Engineer: The target is a UPF0758 domain-containing protein from Micrococcaceae, possibly just one domain of it: MREHTSIAQMSIGDRPRERLLSVGIRRLRDVEVLAVIIGSGIRSCSSVELAARILHRTSGAAGLAEASLEQLLEVDGVGPALAMRIVAGSELSRRAARRAKG

The starting binder is a nanobody, numbered sequentially along its chain: EVQLQASGGGFVQPGGSLRLSCAASGYTLSIFDMGWFRQAPGKEREFVSAIEVDDGSNTYYADSVKGRFTISRDNSKNTVYLQMNSLRAEDTATYYCAPVYTYSGSYYPLFSDYWGQGTQVTVSS

Where does it sit?

Analyst: CDR1 lies against target Ala52, Leu55 and His56, while acidic residues from CDR1 and CDR2 pair with target Arg29. CDR3 spans target Ile12, Arg15, Glu32, Val48 and Arg53. All structures and binding changes here are computed, and none is confirmed by measurement.

Engineer: Describe the change in predicted affinity from Y103Q.

Analyst: Predicted affinity falls. In CDR3, Tyr103 rests against target Arg15 and Arg19 and hydrogen bonds to Glu18. The mutant cannot be placed reliably, but glutamine presumably lacks the broad face that suits those arginines.

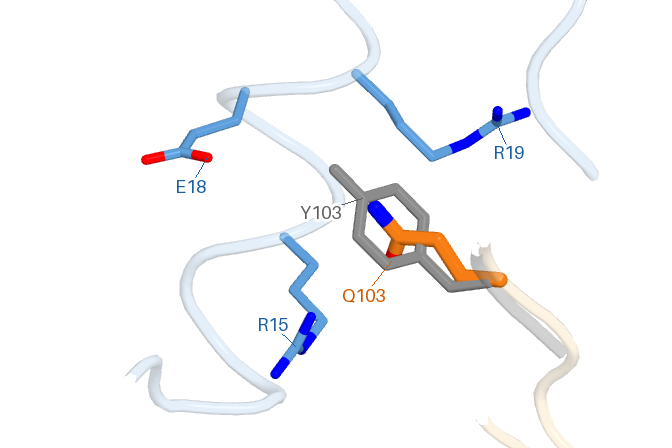
Y103Q beside target Arg15, Glu18 and Arg19, with the old side chain gray, the new one orange and target residues blue. Dashes in these pictures mark polar contacts in a single prediction; the text counts only contacts that most of the models share.

Engineer: Will S112K let the binder engage the target more strongly?

Analyst: No, about as strongly, by prediction. Ser112 in CDR3 has no lasting contact. Lysine reaches the backbone of target Ser44 and the pose shifts, but that hydrogen bond brings no clear gain. The starting design remains the incumbent, the best so far.

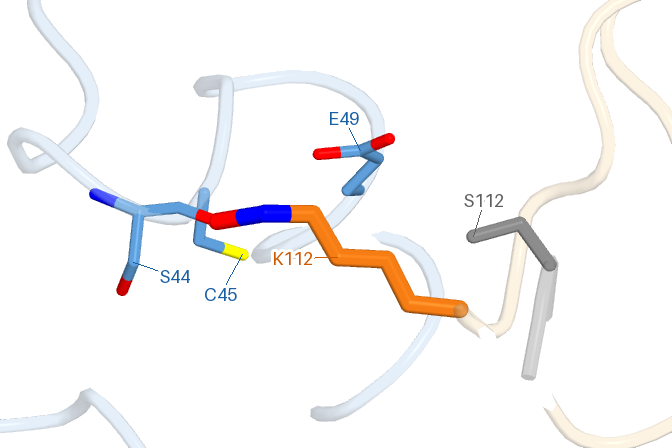
S112K with target Ser44, Cys45 and Glu49.

Engineer: Does F111N improve binding, or is it a liability?

Analyst: It's a large predicted liability. Phe111 in CDR3 covers target Ala52 and Arg53. The mutant's position is uncertain, though a small polar amide probably covers that helical surface poorly.

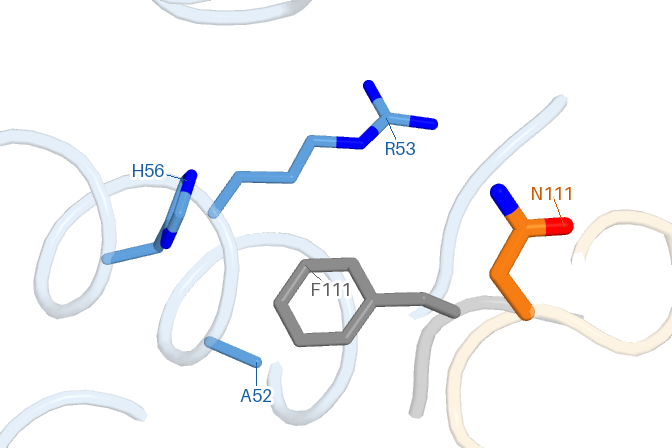
F111N laid onto the earlier pose, with target Ala52, Arg53 and His56.

Engineer: Sort Y27Q with D33Y: stronger binder, weaker binder, or no change.

Analyst: Much weaker binder, as modelled. In CDR1, Tyr27 touches target His56 and Asp33 forms a salt bridge with target Arg29. No dependable pose emerges, and either the lost ring or the lost charge could be responsible.

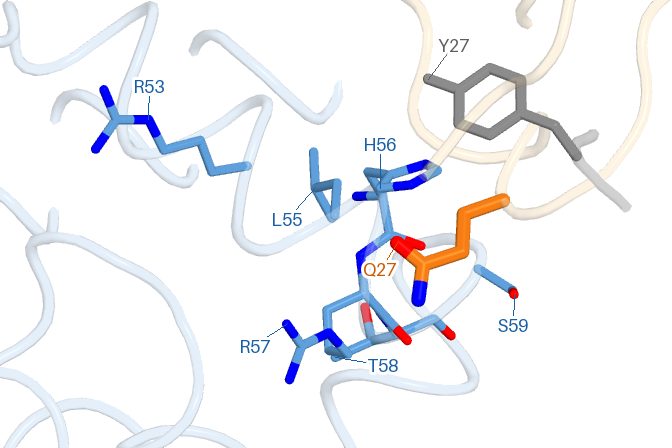
Y27Q laid onto the earlier pose, near target Arg53, Leu55 and His56.

Engineer: If you tried I31L with Y101H, what would you anticipate for binding?

Analyst: A predicted decline. Ile31 in CDR1 meets target Leu55, Ser59 and Gly60. Tyr101 in CDR3 sits among target Ile12, Arg15 and Val48 and hydrogen bonds to Glu32. Histidine may be too short for that, but the pose is unresolved and leucine could share the blame.

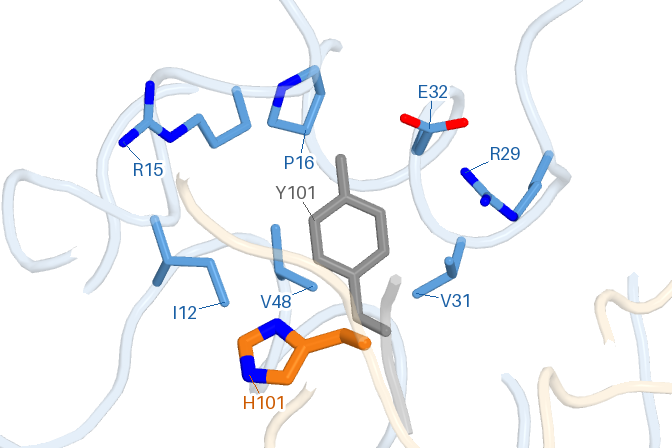
Y101H laid onto the earlier pose, near target Ile12, Arg15, Glu32 and Val48.

Engineer: How does predicted affinity respond to Y108G?

Analyst: It falls sharply. Tyr108 in CDR3 leans on target Ile12, and the mutant has no trustworthy placement. That modest contact hardly explains the drop, so the ring may also support the loop.

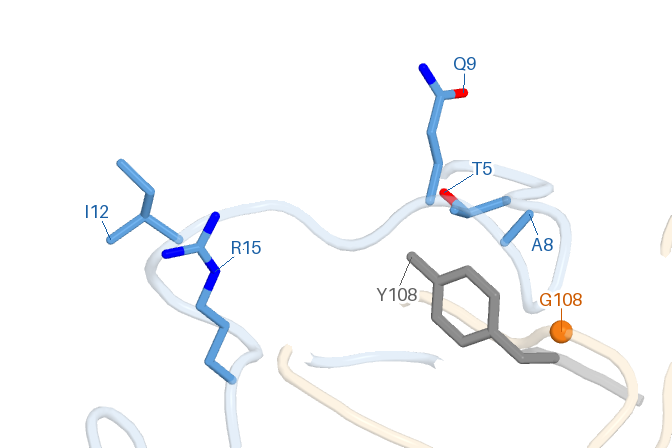
Y108G near target Gln9, Ile12 and Arg15.

Engineer: Will L110V strengthen engagement?

Analyst: No, predicted binding is far weaker. Leu110 in CDR3 contacts target Ala52. The mutant's pose is unclear, but shorter, beta-branched valine may fail to reach so small a partner.

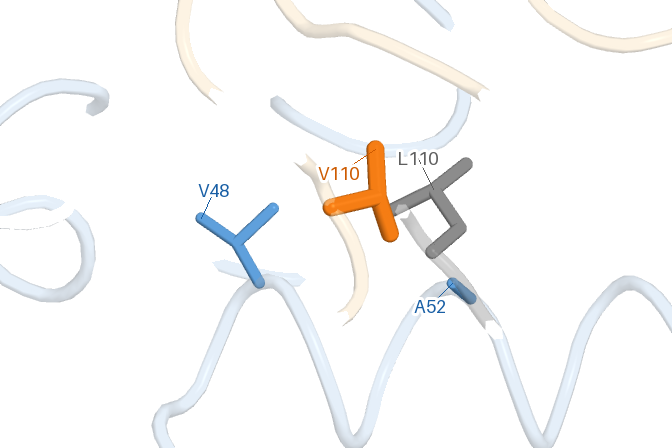
L110V with target Val48 and Ala52.

Engineer: Is E52V with F111Y an improvement or a liability?

Analyst: A liability, the prediction says. Valine removes the charge that Glu52 in CDR2 offers target Arg29, while tyrosine adds a hydroxyl to the ring covering target Ala52 and Arg53. With no reliable pose or separate mutants, the effects cannot be separated.

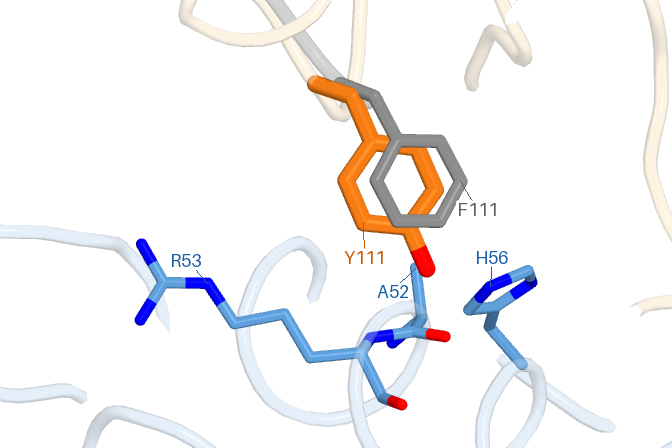
F111Y with target Ala52, Arg53 and His56.

Engineer: Which bin for F32Y: stronger, weaker, or no change?

Analyst: Weaker predicted binder. Phe32 in CDR1 nestles against target Ala52 and His56. The mutant cannot be positioned with confidence, but only a hydroxyl is added, which suggests little room or no polar partner there.

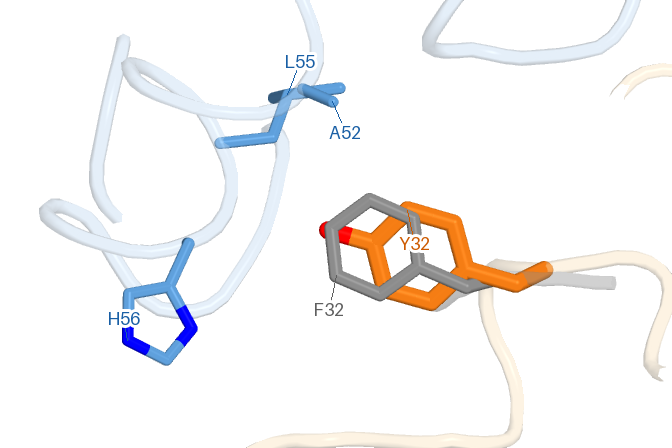
F32Y with target Ala52, Leu55 and His56.

Engineer: What would you anticipate from F32Y with F111W?

Analyst: A steep decline in predicted binding. Both original rings meet target Ala52, and the mutant has no settled pose. This is a larger loss than F32Y alone, so tryptophan appears to add harm, perhaps by crowding.

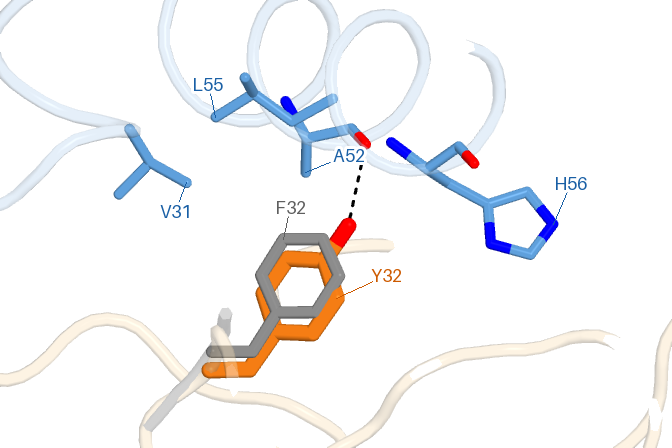
F32Y with target Val31, Ala52, Leu55 and His56.

Engineer: Describe the change in predicted affinity from T102V with S112K.

Analyst: Predicted affinity rises, making this the incumbent. In CDR3, valine gives up threonine's side-chain hydrogen bond to target Arg29 but keeps the backbone one. Lys112 bonds to the backbone of target Ser44 and lies against Glu49. The pose shifts, and binder Tyr108 gains a hydrogen bond to Glu49. S112K alone is neutral, so valine seems necessary, though it may depend on the lysine.

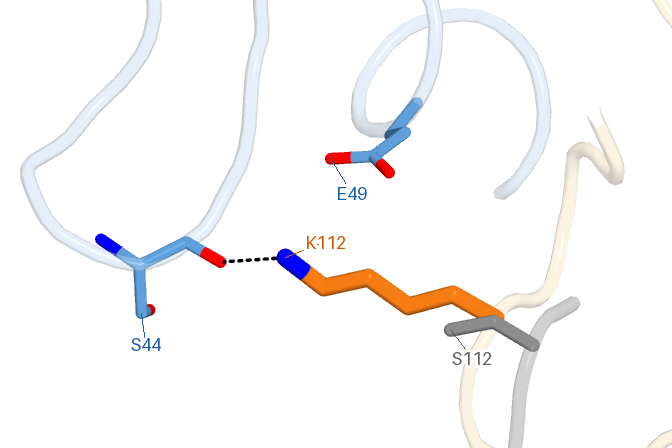
S112K with target Ser44 and Glu49.

Engineer: Will S106G let that incumbent engage more strongly?

Analyst: Yes, more strongly in the prediction, and it becomes the incumbent. Ser106 in CDR3 has no consistent contact, and glycine only grazes target Met1, Arg2 and His4. However, the pose shifts: framework Phe47 and Tyr60 pick up target Met1, binder Tyr101 trades Ile12 and Arg15 for Met10, and binder Tyr103 leaves Arg15. Glycine's flexibility plausibly lets the loop settle against the target's N-terminal stretch.

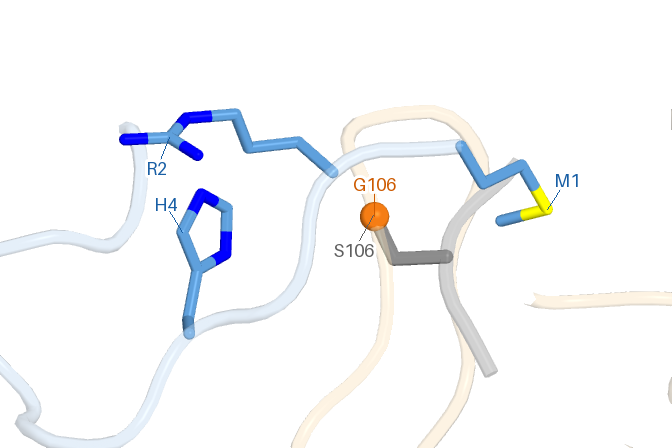
S106G with target Met1, Arg2 and His4.

Engineer: Does Y101R with Y107D help or hurt binding?

Analyst: It's predicted to hurt badly. Binder Tyr101 now touches target Met10, Arg29 and Val48 and hydrogen bonds to Glu32 and the Asp14 backbone. Tyr107, also in CDR3, lines target Met1 through Glu3 and pairs backbone to backbone with Arg2 and His4. The mutant's placement is uncertain. Arginine near Arg29 or aspartate near Glu3 could each be repelled.

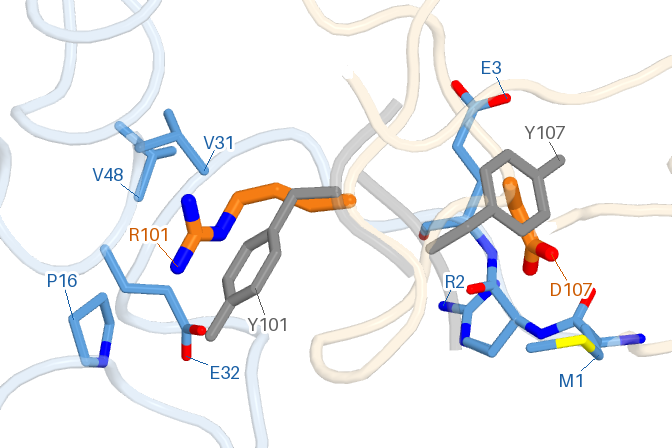
Y101R and Y107D laid onto the earlier pose, near target Met1, Arg2, Glu3, Glu32 and Val48.

Engineer: Sort E52R with Y108R: stronger, weaker, or no change.

Analyst: Far weaker, as computed. Binder Arg52 replaces a salt bridge with like charge near target Arg19 and Arg29. Binder Tyr108 fits among target His4, Thr5, Ser6, Met10 and Val48, hydrogen bonding to Ser46, Glu49 and the Thr5 backbone. Arginine there forms a salt bridge with Glu49 but loses Val48 and Ser46. Repulsion and poorer fit may both contribute.

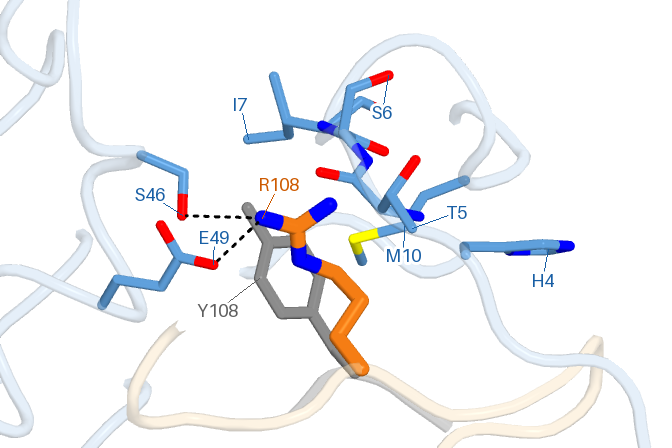
Y108R near target His4, Thr5, Ser6, Met10, Ser46 and Glu49.

Engineer: If you tried S104N with Y108T, what would you expect?

Analyst: A large predicted decline. CDR3 position 104 merely swaps a glancing contact with target Asp14 for one with Arg15. Thr108 loses tyrosine's network and meets only target Ile12, and the pose shifts, pulling binder Tyr101 off Met10. The missing ring is the likelier cause, though it isn't isolated here.

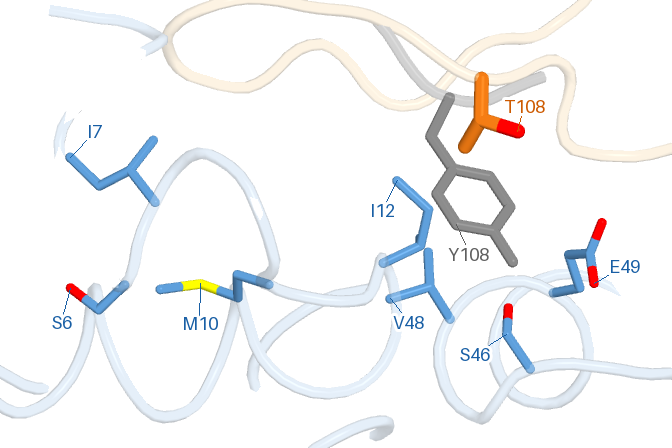
Y108T near target Ser6, Met10, Ile12, Val48 and Glu49.

Engineer: What does Y103Q do to predicted affinity in the current incumbent?

Analyst: It falls sharply. Binder Tyr103 now hydrogen bonds to target His4 and lies against Met10 and Asp14, while the glutamine mutant has no credible pose. The loss exceeds that in the starting design, suggesting the ring matters more in this arrangement.

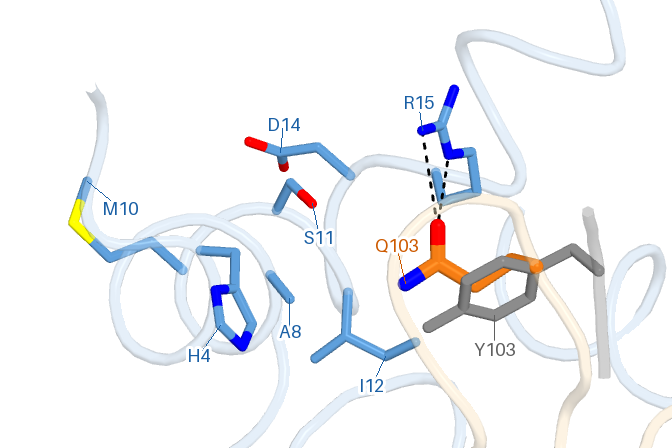
Y103Q near target His4, Met10 and Asp14.

Engineer: Will Y108S give stronger engagement?

Analyst: No, it's predicted to be much weaker. Serine exchanges tyrosine's whole network for contact with target Ile12. The pose shifts, and binder Tyr101 and Tyr103 lose their hydrogen bonds to target Asp14 and His4. Evidently a hydroxyl without the ring's bulk and reach is not enough.

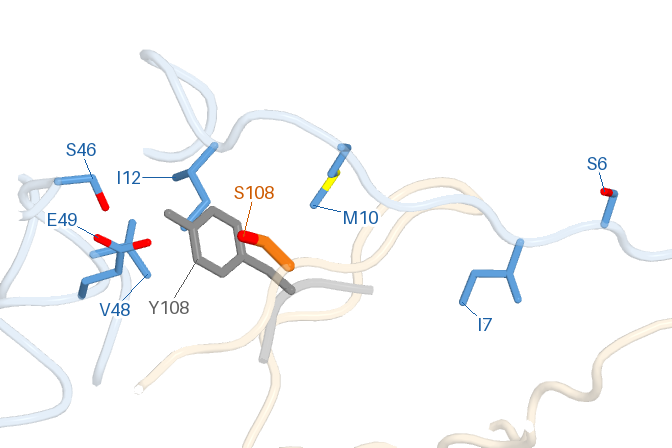
Y108S near target Ser6, Met10, Ile12, Ser46 and Glu49.

Engineer: Does N58P with Y108Q improve binding, or is it a liability?

Analyst: A severe liability, as modelled. CDR2 position 58 has no persistent contact before or after. Gln108 keeps a hydrogen bond to target Glu49 but otherwise meets only Ile12. The framework loses target Met1, and binder Glu52 loses its salt bridge. This fits a need for the ring, though proline might also distort CDR2.

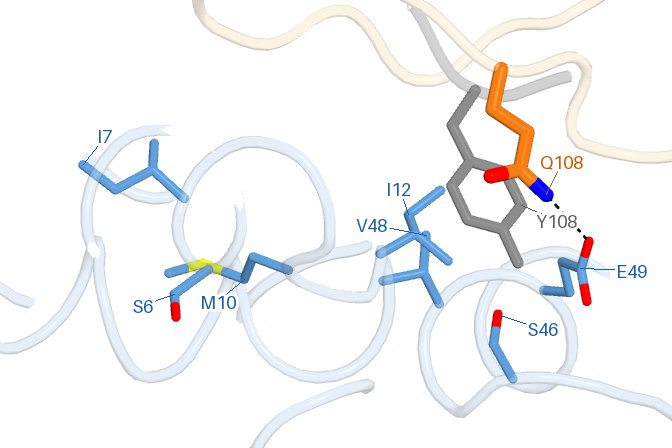
Y108Q near target Met10, Ile12, Val48 and Glu49.

Engineer: Which bin for E52T with Y103R?

Analyst: Much weaker predicted binder. Binder Thr52 only brushes target Arg29, losing the salt bridge. Binder Arg103 leaves target His4 and Met10 and pairs with Glu32, but sits close to Arg19 and Arg29. Removing an acid and adding a base probably both suit this positive patch poorly.

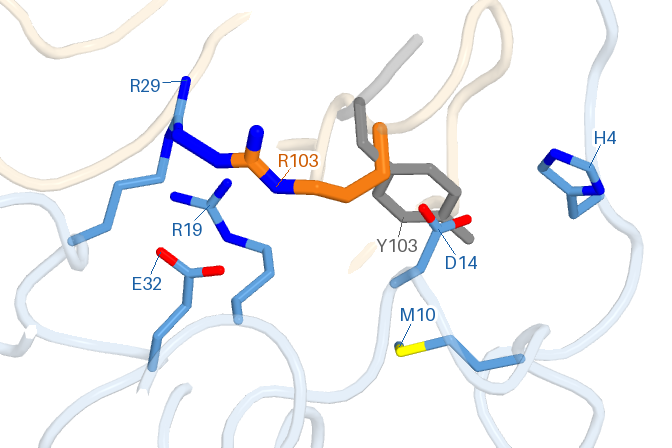
Y103R near target His4, Met10, Arg19, Arg29 and Glu32.

Engineer: Which design comes out best overall?

Analyst: The one carrying T102V, S106G and S112K: EVQLQASGGGFVQPGGSLRLSCAASGYTLSIFDMGWFRQAPGKEREFVSAIEVDDGSNTYYADSVKGRFTISRDNSKNTVYLQMNSLRAEDTATYYCAPVYVYSGGYYPLFKDYWGQGTQVTVSS

Its predicted binding is far better than the starting design's, with moderate confidence in the interface.

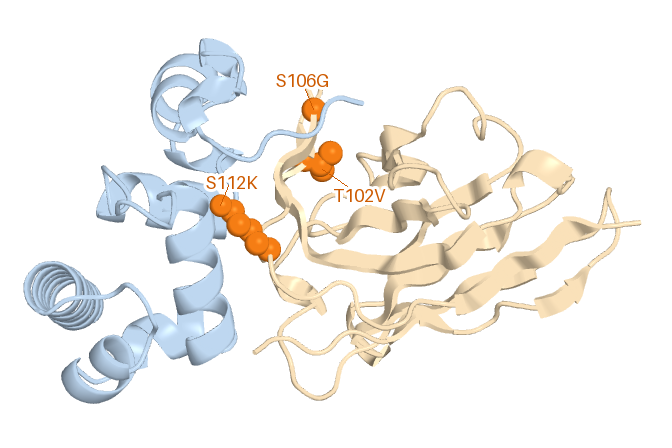
The final complex, with the target pale blue, the binder pale orange and side chains differing from the start as orange spheres.

Engineer: What does this target want from a binder?

Analyst: The predictions favor hydrophobic side chains against the helix bearing target Ala52: phenylalanine at binder positions 32 and 111, and leucine at 110. They favor tyrosine at 103 and 108, combining broad contact with hydrogen bonds around target His4, Met10 and Glu49. Tyr101 and Tyr107 also make extensive contacts, though they are only changed alongside other substitutions.

Target Arg29 appears to want acidic partners, supplied by binder Asp33 and Glu52, again on evidence from double mutants. Glycine at binder 106 is favored, probably for loop shape, as is Val102 together with Lys112, which ends up in a salt bridge with target Glu49.

The predictions argue against shrinking the CDR3 contact residues, enlarging the phenylalanines, or placing positive charge near target Arg19 and Arg29. In these mutants, a new salt bridge never makes up for what is lost when a tyrosine is replaced.